Scientist: The surface this binder covers is pieced together from strands and loops of the target, greasy in places and strongly charged in others, with acidic side chains lying close to basic ones. The target is a DUF4974 domain-containing protein from Butyricimonas faecalis, and the binder is a nanobody. Here are both chains, each numbered straight through from its first residue.
Target: MVYNEVEVPRGGEFDLILADGTTVWLNAGSKLRYPVEFVGKERRVFLEGEAYFAVAKDAGMPFRVEILQQTVEVLGTEFNVSGYTDEATIYTTLVTGKVKVATDSGENMILAPGEQSMLDCRDGHLDKREVDVEKVIAWKKGMFILEEQTLEQIMQKFARWYDMEIVYRDKELKDIVFKGVVPRYAELGEVLNILEKTNEVKFDIEERTVIVFK
Starting nanobody: EVQLLESGGGLVQPGGSLRLSCAASGRPFRSYIMGWFRQAPGKGREFVATITRVIGTTYYGDSVKGRFTISRDNSKNTAYLQMNSLRAEDTAVYYCAAAVILTNPNNMESDVDYWGQGTQVTVSS

Predicted complex (target, then binder):
Amino acid sequence: MVYNEVEVPRGGEFDLILADGTTVWLNAGSKLRYPVEFVGKERRVFLEGEAYFAVAKDAGMPFRVEILQQTVEVLGTEFNVSGYTDEATIYTTLVTGKVKVATDSGENMILAPGEQSMLDCRDGHLDKREVDVEKVIAWKKGMFILEEQTLEQIMQKFARWYDMEIVYRDKELKDIVFKGVVPRYAELGEVLNILEKTNEVKFDIEERTVIVFK
Amino acid sequence: EVQLLESGGGLVQPGGSLRLSCAASGRPFRSYIMGWFRQAPGKGREFVATITRVIGTTYYGDSVKGRFTISRDNSKNTAYLQMNSLRAEDTAVYYCAAAVILTNPNNMESDVDYWGQGTQVTVSS
Repeated sequence: MVYNEVEVPRGGEFDLILADGTTVWLNAGSKLRYPVEFVGKERRVFLEGEAYFAVAKDAGMPFRVEILQQTVEVLGTEFNVSGYTDEATIYTTLVTGKVKVATDSGENMILAPGEQSMLDCRDGHLDKREVDVEKVIAWKKGMFILEEQTLEQIMQKFARWYDMEIVYRDKELKDIVFKGVVPRYAELGEVLNILEKTNEVKFDIEERTVIVFK
Repeated sequence: EVQLLESGGGLVQPGGSLRLSCAASGRPFRSYIMGWFRQAPGKGREFVATITRVIGTTYYGDSVKGRFTISRDNSKNTAYLQMNSLRAEDTAVYYCAAAVILTNPNNMESDVDYWGQGTQVTVSS
């Protein structure tokens, strides 16, 4: 089997069409390994990072995404998967169709549209919840959703998208929770200014480093 | 719990080659990011190499780039370190390492969940 590999750098994004007609959108800092042609009994790809899949329907040849400790299996489905090697949780969010999520530890579950699985990489525990799918896929539509995330989690996404490093002068700042939305394609300074308007945090940009202070 | 057992160390002349193996037991091997470290007498532990589990992306310490190759065989639950063009400064105890999360790919030391006991490599004429 001959494989291609796409590596999306920090600060980048990329989309491609696979041999079966499946479209994949890759977020910053993501890597995808996929065969030049799908042969045999399955369509299997390997992911690190975050991607949105619009999988071409083929009931006779399941499509499988292997990401960290998890395999996602579909027949013709739209879904988002996020599993960066530097984060503790793998998220799989189903937009349309049906998804089976299986783990290396032997847990598995079926997702319905609007559901998201959460795999804890440390203990292998698989859980699920209902989510607003539009918020999960907002990155593909040019937005960062701040809701239900700590400043640390938000800044990790910014670090990948703007290709920067983060330094916290006070570790308590990492736990600040925000609400709202910021534009993904805006300049870094504009996005940080939006966060500063909450009066909970300040930022200073020095070269490729963002210093976070009160 | 995971146990890591290194093998393949020994005495080799400068310019020679060795291949280290790290056999893993316990939790499924394919779940881990694997790495190698080394510690020369009287020195701190030095990062040598890392390999991720799914894509198999590799990272190397500056002192070994181009000479060492990390690899893995998930069917044998084993990670490998191929060491070529060995030099006297490569003399050290080599440790296998395993981690679930990789926050610093250029030095995984703070991420390591499990360490092997080490195997001695001596490069001497």

Colleague: Keep in mind that the structures and the verdicts on binding alike are a prediction model's reasonable guesses; nobody has measured them. In the starting model, CDR2 lies along the target's strands. Binder Val54 and Ile55 cover the greasy part around target Phe46 and Leu68, while Arg30 in CDR1 forms salt bridges with target Glu66 and Asp104. CDR3 reaches the loops around target Asp86 and Arg122.

Scientist: Start with CDR1, then. Does Ser31Ala improve binding, or is it a liability?

Colleague: It's a predicted liability, so the starting design remains the parent. Ser31 hydrogen-bonds to target Asp104. Alanine's methyl group can't do that, which probably explains the loss, and the model finds no settled place for the new side chain.

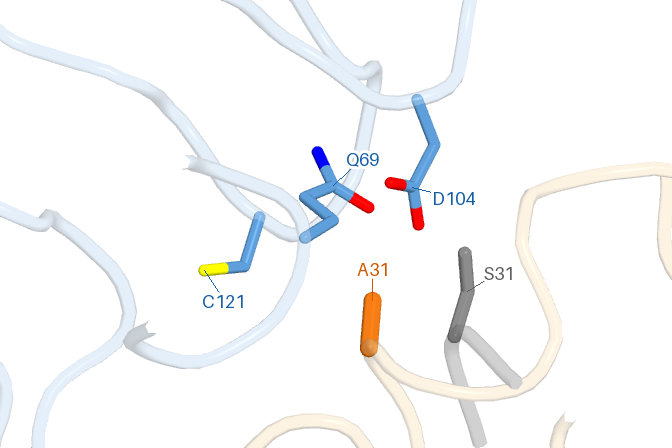
Ser31Ala on the binder, with the old side chain in gray, the new one in orange, and target residues Gln69, Asp104 and Cys121 in blue. Only one of the repeated predictions is pictured each time, with dashes for its possible hydrogen bonds; the description keeps to bonds found in a majority of the models.

Scientist: Next is a triple: Arg30Ser in CDR1 with Arg53Asn and Val54Lys in CDR2. How does it look for binding?

Colleague: Very promising: predicted binding improves by a large margin, and this candidate becomes the parent. Arg30 gives up its salt bridges with target Glu66 and Asp104, though Ser30 still hydrogen-bonds to Asp104. Lys54 now forms salt bridges with the same two acids and hydrogen-bonds to the backbone of target Leu68. Asn53 rests against Leu68, as Arg53 did. My inference is that a positive charge suits this acidic spot well when it comes from position 54, but the three substitutions arrive together, so none can claim the gain alone.

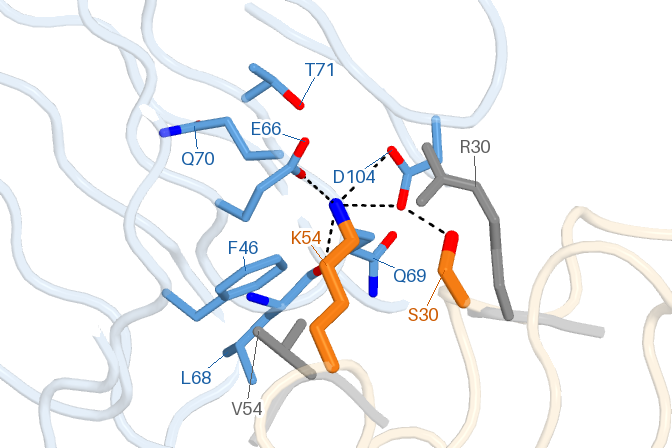
Val54Lys and Arg30Ser on the binder, near target residues Glu66, Leu68 and Asp104.

Scientist: Would ordering Ser31Ala again, this time with Thr103Arg in CDR3, give me a better binder than I have now?

Colleague: Yes, a better binder by prediction, and it becomes the parent. In the current parent, Ser31 no longer bonds to target Asp104; it sits against target Gln69, and Ala31 does the same. So alanine has less to lose here than it had in the starting design. Arg103 comes only near target Asp86, much like Thr103. Elsewhere, Arg27's hydrogen bond to the backbone of target Arg122 and Asp113's salt bridge with Arg122 both disappear, so the contacts don't explain the gain.

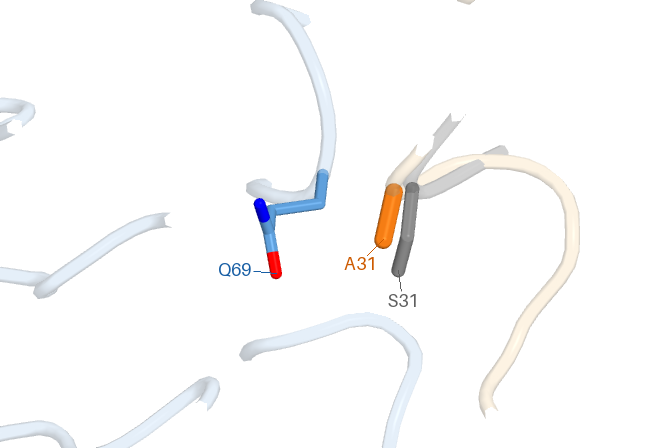
Ser31Ala on the binder, beside target residue Gln69.

Scientist: How would you characterise the impact of Arg27Leu, Gly56Met and Ile101Leu together on the bound state?

Colleague: The bound state is strongly destabilised, according to the model, and the parent stays. Ile101, in CDR3, lies against target Asp86, Glu87, Ala88 and Arg122; Leu101 keeps only Glu87 and Ala88. Leu27 and Met56 have no steady contact, though Arg27 and Gly56 had only slight ones. Pro28 also loses target Asp104 and Ser105, and Ile55 its backbone hydrogen bond to target Arg33. The poorer fit of Leu101 may contribute, but the trio can't be separated.

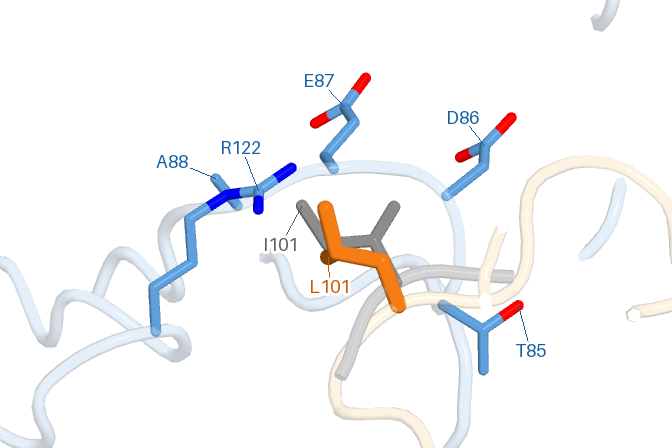
Ile101Leu on the binder, near target residues Thr85, Asp86, Glu87, Ala88 and Arg122.

Scientist: Does Arg27Gln with Leu102Lys improve binding, or is it a liability?

Colleague: A liability, by prediction; the parent is kept. Leu102 pairs with target Thr85 backbone to backbone, and Lys102 keeps that bond. Arg27 lies close to target Arg122 and Asp123, whereas Gln27 has no steady contact. Losing a positive charge near Asp123 might matter, but the contact was slight to begin with, and Lys102 may share the blame.

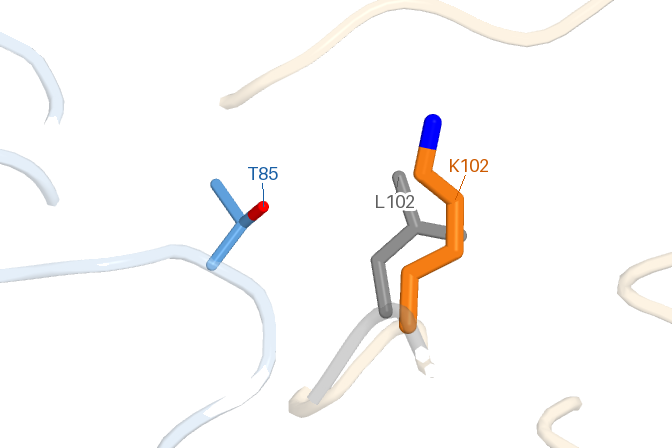
Leu102Lys on the binder, at target residue Thr85.

Scientist: How does Val100Gly plus Leu102Glu look for binding, both in CDR3?

Colleague: Poor; binding is expected to deteriorate, so the parent holds. Val100 rests against target Cys121 and Arg122, while Gly100 only grazes Cys121. Glu102 still makes the backbone bond to target Thr85. Ile101, between them, loses its contacts with target Asp86 and Glu87. Glycine has no side chain to cover the surface, a likely part of the problem, though Glu102 can't be cleared.

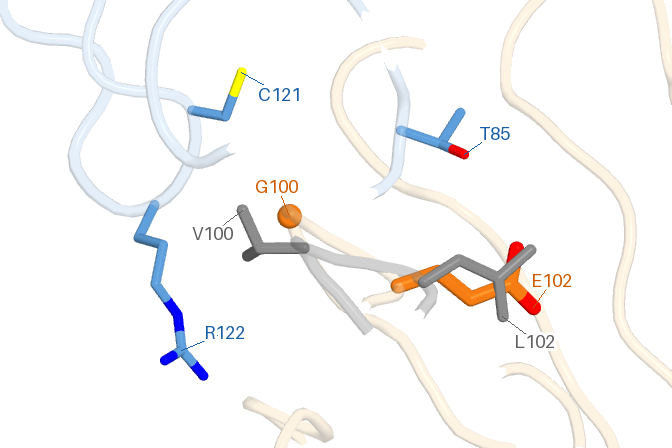
Leu102Glu and Val100Gly on the binder, near target residues Thr85, Cys121 and Arg122.

Scientist: Would ordering Ser30Ala, Gly56Pro and Leu102Met give me a better binder than I have now?

Colleague: No, a far worse binder by prediction, and the parent doesn't change. Ser30 hydrogen-bonds to target Asp104; Ala30 can't, and merely comes near it. Pro28 and Ala31 also lose their contacts with the target. Met102 keeps the backbone bond to target Thr85, and Pro56 has only a slight contact, as Gly56 did. The lost hydrogen bond is a plausible contributor, not a proven one.

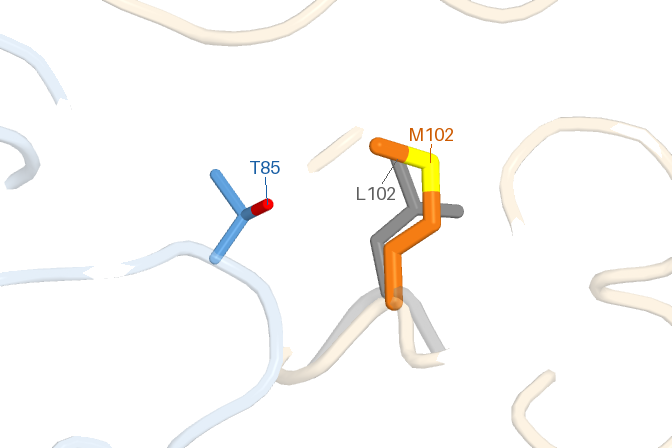
Leu102Met on the binder, at target residue Thr85.

Scientist: How would you characterise the impact of Pro28Ala, Gly56Tyr and Arg103Lys on the bound state?

Colleague: The bound state is destabilised in the model, so the parent stands. Pro28 touches target Asp104 and Ser105; the smaller Ala28 keeps only Asp104. Tyr56 makes little contact, and Ile55 beside it loses its backbone hydrogen bond to target Arg33. There are gains too: Lys103 hydrogen-bonds to the backbone of target Asp86, and Arg27 picks up several hydrogen bonds. More hydrogen bonds, then, don't guarantee a better prediction.

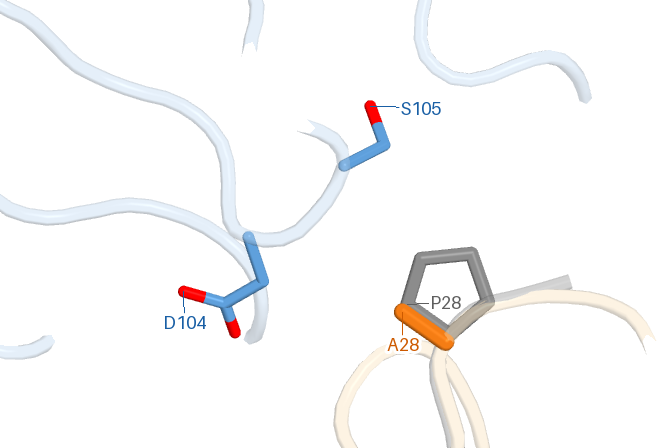
Pro28Ala on the binder, near target residues Asp104 and Ser105.

Scientist: Does Lys54Tyr with Ile55Met improve binding, or is it a liability?

Colleague: It's a severe liability by prediction, and the parent remains. Lys54 holds target Glu66 and Asp104 through salt bridges, and Ile55 covers a greasy stretch including target Leu32 and Phe46. The model can't place either new side chain with confidence. Tyrosine carries no positive charge to offer those acids, which probably hurts, but Met55 changes at the same time.

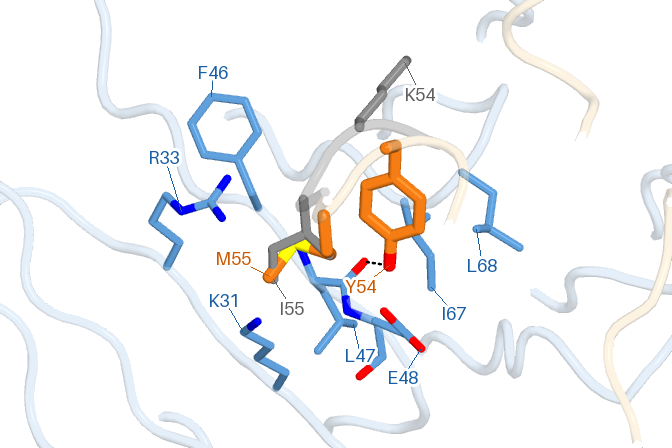
Ile55Met and Lys54Tyr on the binder, near target residues Arg33, Phe46, Glu48 and Leu68.

Scientist: Then Ile55Val by itself: how does it look for binding?

Colleague: Unremarkable, with predicted binding about the same; the parent is retained. Val55 still covers target Lys31, Phe46 and Glu48 and adds Leu47, but loses Leu32 and Arg33, including the backbone hydrogen bond to Arg33. Valine is also greasy and branched, only slightly smaller, which may be why the swap is tolerated.

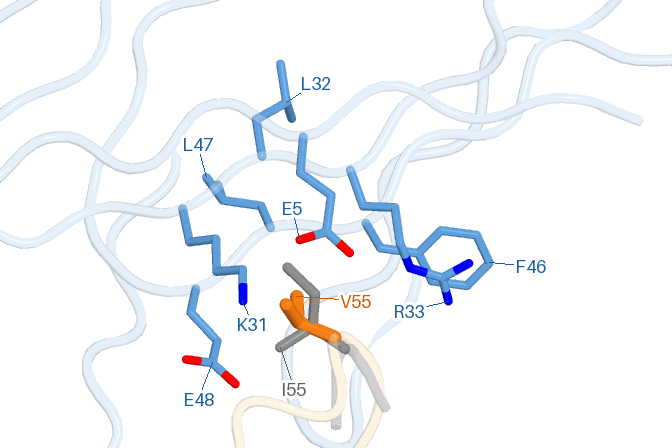
Ile55Val on the binder, near target residues Lys31, Arg33, Phe46, Leu47 and Glu48.

Scientist: Would ordering Pro28Leu with Ala31Gln, both in CDR1, give me a better binder than I have now?

Colleague: No, a much worse binder by prediction, so the parent is unchanged. Leu28 keeps target Asp104 but loses Ser105. Gln31 stays against target Gln69 and even gains a hydrogen bond to it. Those small changes don't account for so large a drop.

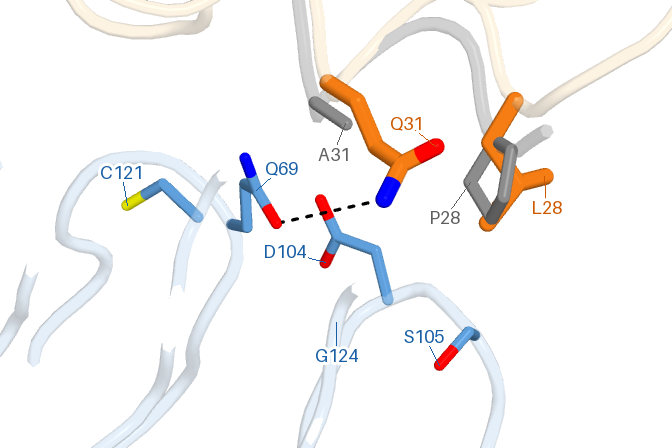
Pro28Leu and Ala31Gln on the binder, near target residues Gln69, Asp104 and Ser105.

Scientist: How would you characterise the impact of Pro28Leu with Gly56Ala on the bound state?

Colleague: Strongly destabilised again, the model says, and the parent stays put. This time Leu28 keeps both target Asp104 and Ser105, and Ala56 makes only slight contact with target Arg33 and Glu48. The contacts offer no explanation. Leu28 is common to both poor pairs, which casts suspicion on it without isolating it.

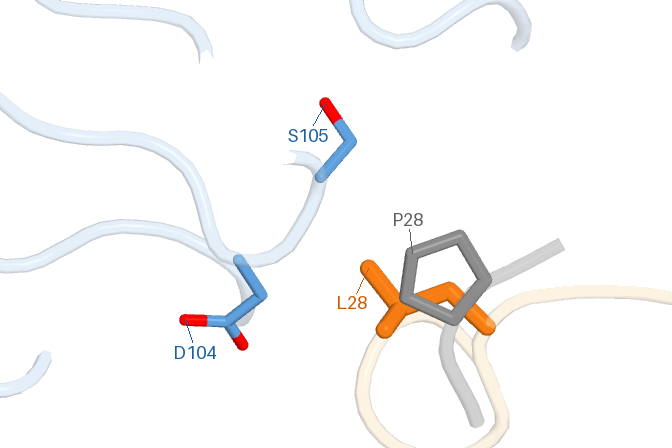
Pro28Leu on the binder, near target residues Asp104 and Ser105.

Scientist: Does Val100Phe improve binding, or is it a liability?

Colleague: It improves predicted binding, and this candidate becomes the parent. Phe100 meets the same target residues as Val100, Cys121 and Arg122. Its larger aromatic ring probably covers them more fully. Asp113's salt bridge with Arg122 is also back. As a single substitution, it earns the credit itself.

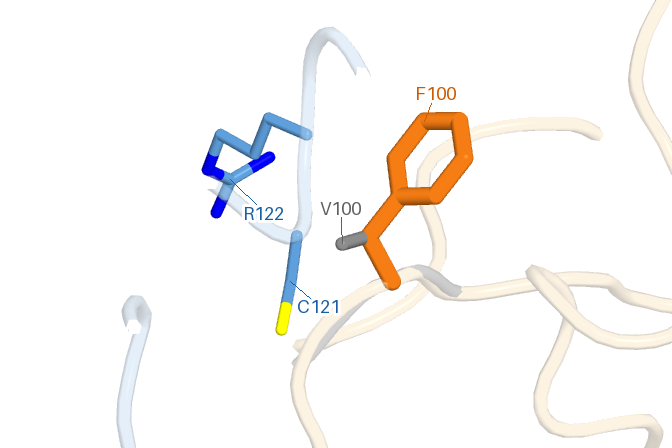
Val100Phe on the binder, near target residues Cys121 and Arg122.

Scientist: How does Lys54Met look for binding?

Colleague: Very poor; binding is predicted to deteriorate sharply, and the parent stays. Lys54 has salt bridges with target Glu66 and Asp104 and hydrogen bonds to the backbone of Leu68 and Gln70. Met54 has no reliable position in the model. Methionine is long but uncharged, so the missing charge is the likely reason, and here no other substitution clouds the picture.

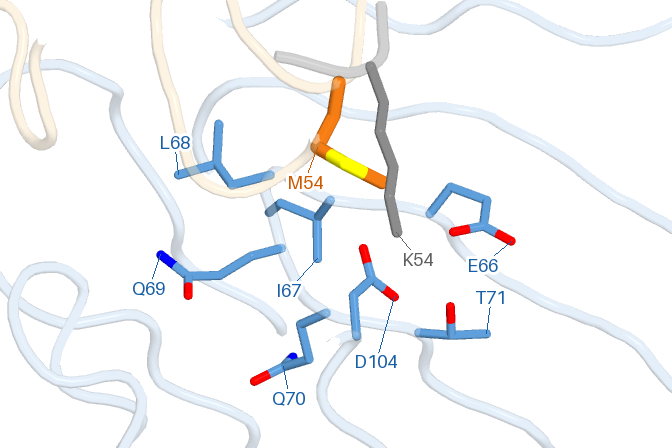
Lys54Met on the binder, laid onto the earlier design's pose, near target residues Glu66, Leu68, Gln70 and Asp104.

Scientist: Would ordering Arg27Lys with Ser30Leu give me a better binder than I have now?

Colleague: No, a far worse binder by prediction; the parent is kept. Lys27 still hydrogen-bonds to the backbone of target Arg122 but loses contact with Asp123. Leu30 still touches target Asp104 but, being greasy, can't hydrogen-bond to it as Ser30 does. That may be part of the cost, though the pair can't be split.

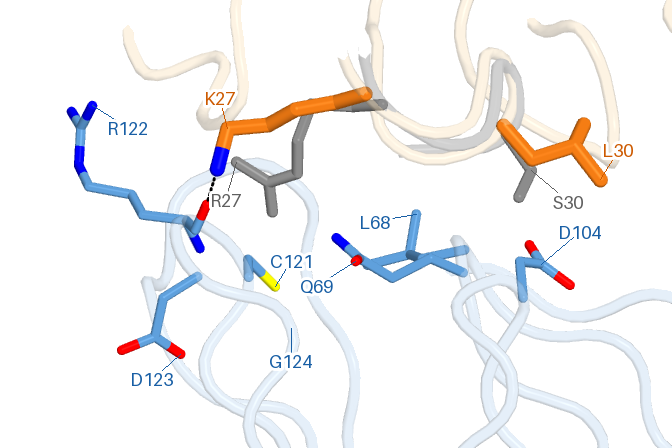
Ser30Leu and Arg27Lys on the binder, near target residues Asp104, Arg122 and Asp123.

Scientist: Which design comes out on top, and what does this target want from a binder?

Colleague: The best is the parent that gained Val100Phe. It also carries Arg30Ser, Ser31Ala, Arg53Asn, Val54Lys and Thr103Arg, and is predicted to bind far better than the starting design.
Best design: EVQLLESGGGLVQPGGSLRLSCAASGRPFSAYIMGWFRQAPGKGREFVATITNKIGTTYYGDSVKGRFTISRDNSKNTAYLQMNSLRAEDTAVYYCAAAFILRNPNNMESDVDYWGQGTQVTVSS

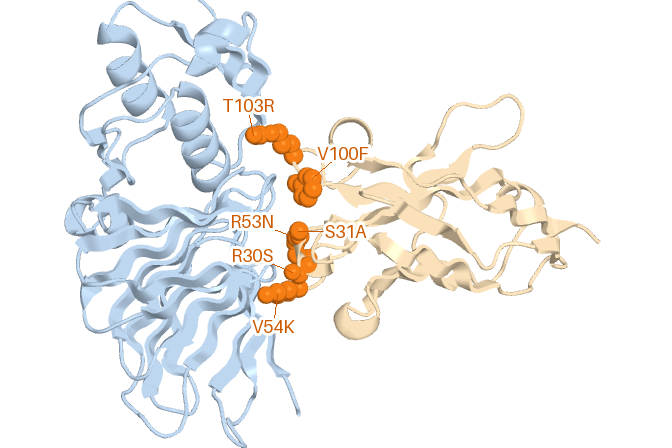
The whole final complex, with the target in pale blue, the binder in pale orange, and the side chains that differ from the start as orange spheres.

Colleague: As for lessons, the predictions favor a positive charge at position 54 most clearly. Lysine there answers target Glu66 and Asp104; methionine alone is far worse, and tyrosine fails in a pair. Next door, position 55 wants a branched, greasy side chain over the strands: isoleucine and valine look equivalent, while methionine was only tried alongside Lys54Tyr.

At position 100, fill the space over target Cys121 and Arg122: phenylalanine beats valine, and glycine sits in a losing pair. Keep Ile101 and Leu102 by default, since every replacement came in a losing group. At 102 the backbone bond to target Thr85 survived each time, so that bond alone isn't enough.

In CDR1, a small polar serine at position 30 suits target Asp104; alanine and leucine there both came in losing groups. Pro28 and Arg27 are also best left alone, though none of their replacements was tested singly. Position 31 depends on context: alanine hurts the starting design, yet belongs to a winning pair once Lys54 is present.

Be wary of adding side chains at Gly56, as all four replacements came in losing groups. Arg103 came in with a gain that the contacts don't explain, so hold that one loosely. Thr52, Thr57 and Asp113 make polar contacts with target Glu48, Lys31 and Arg122, but were never varied, so their importance remains open.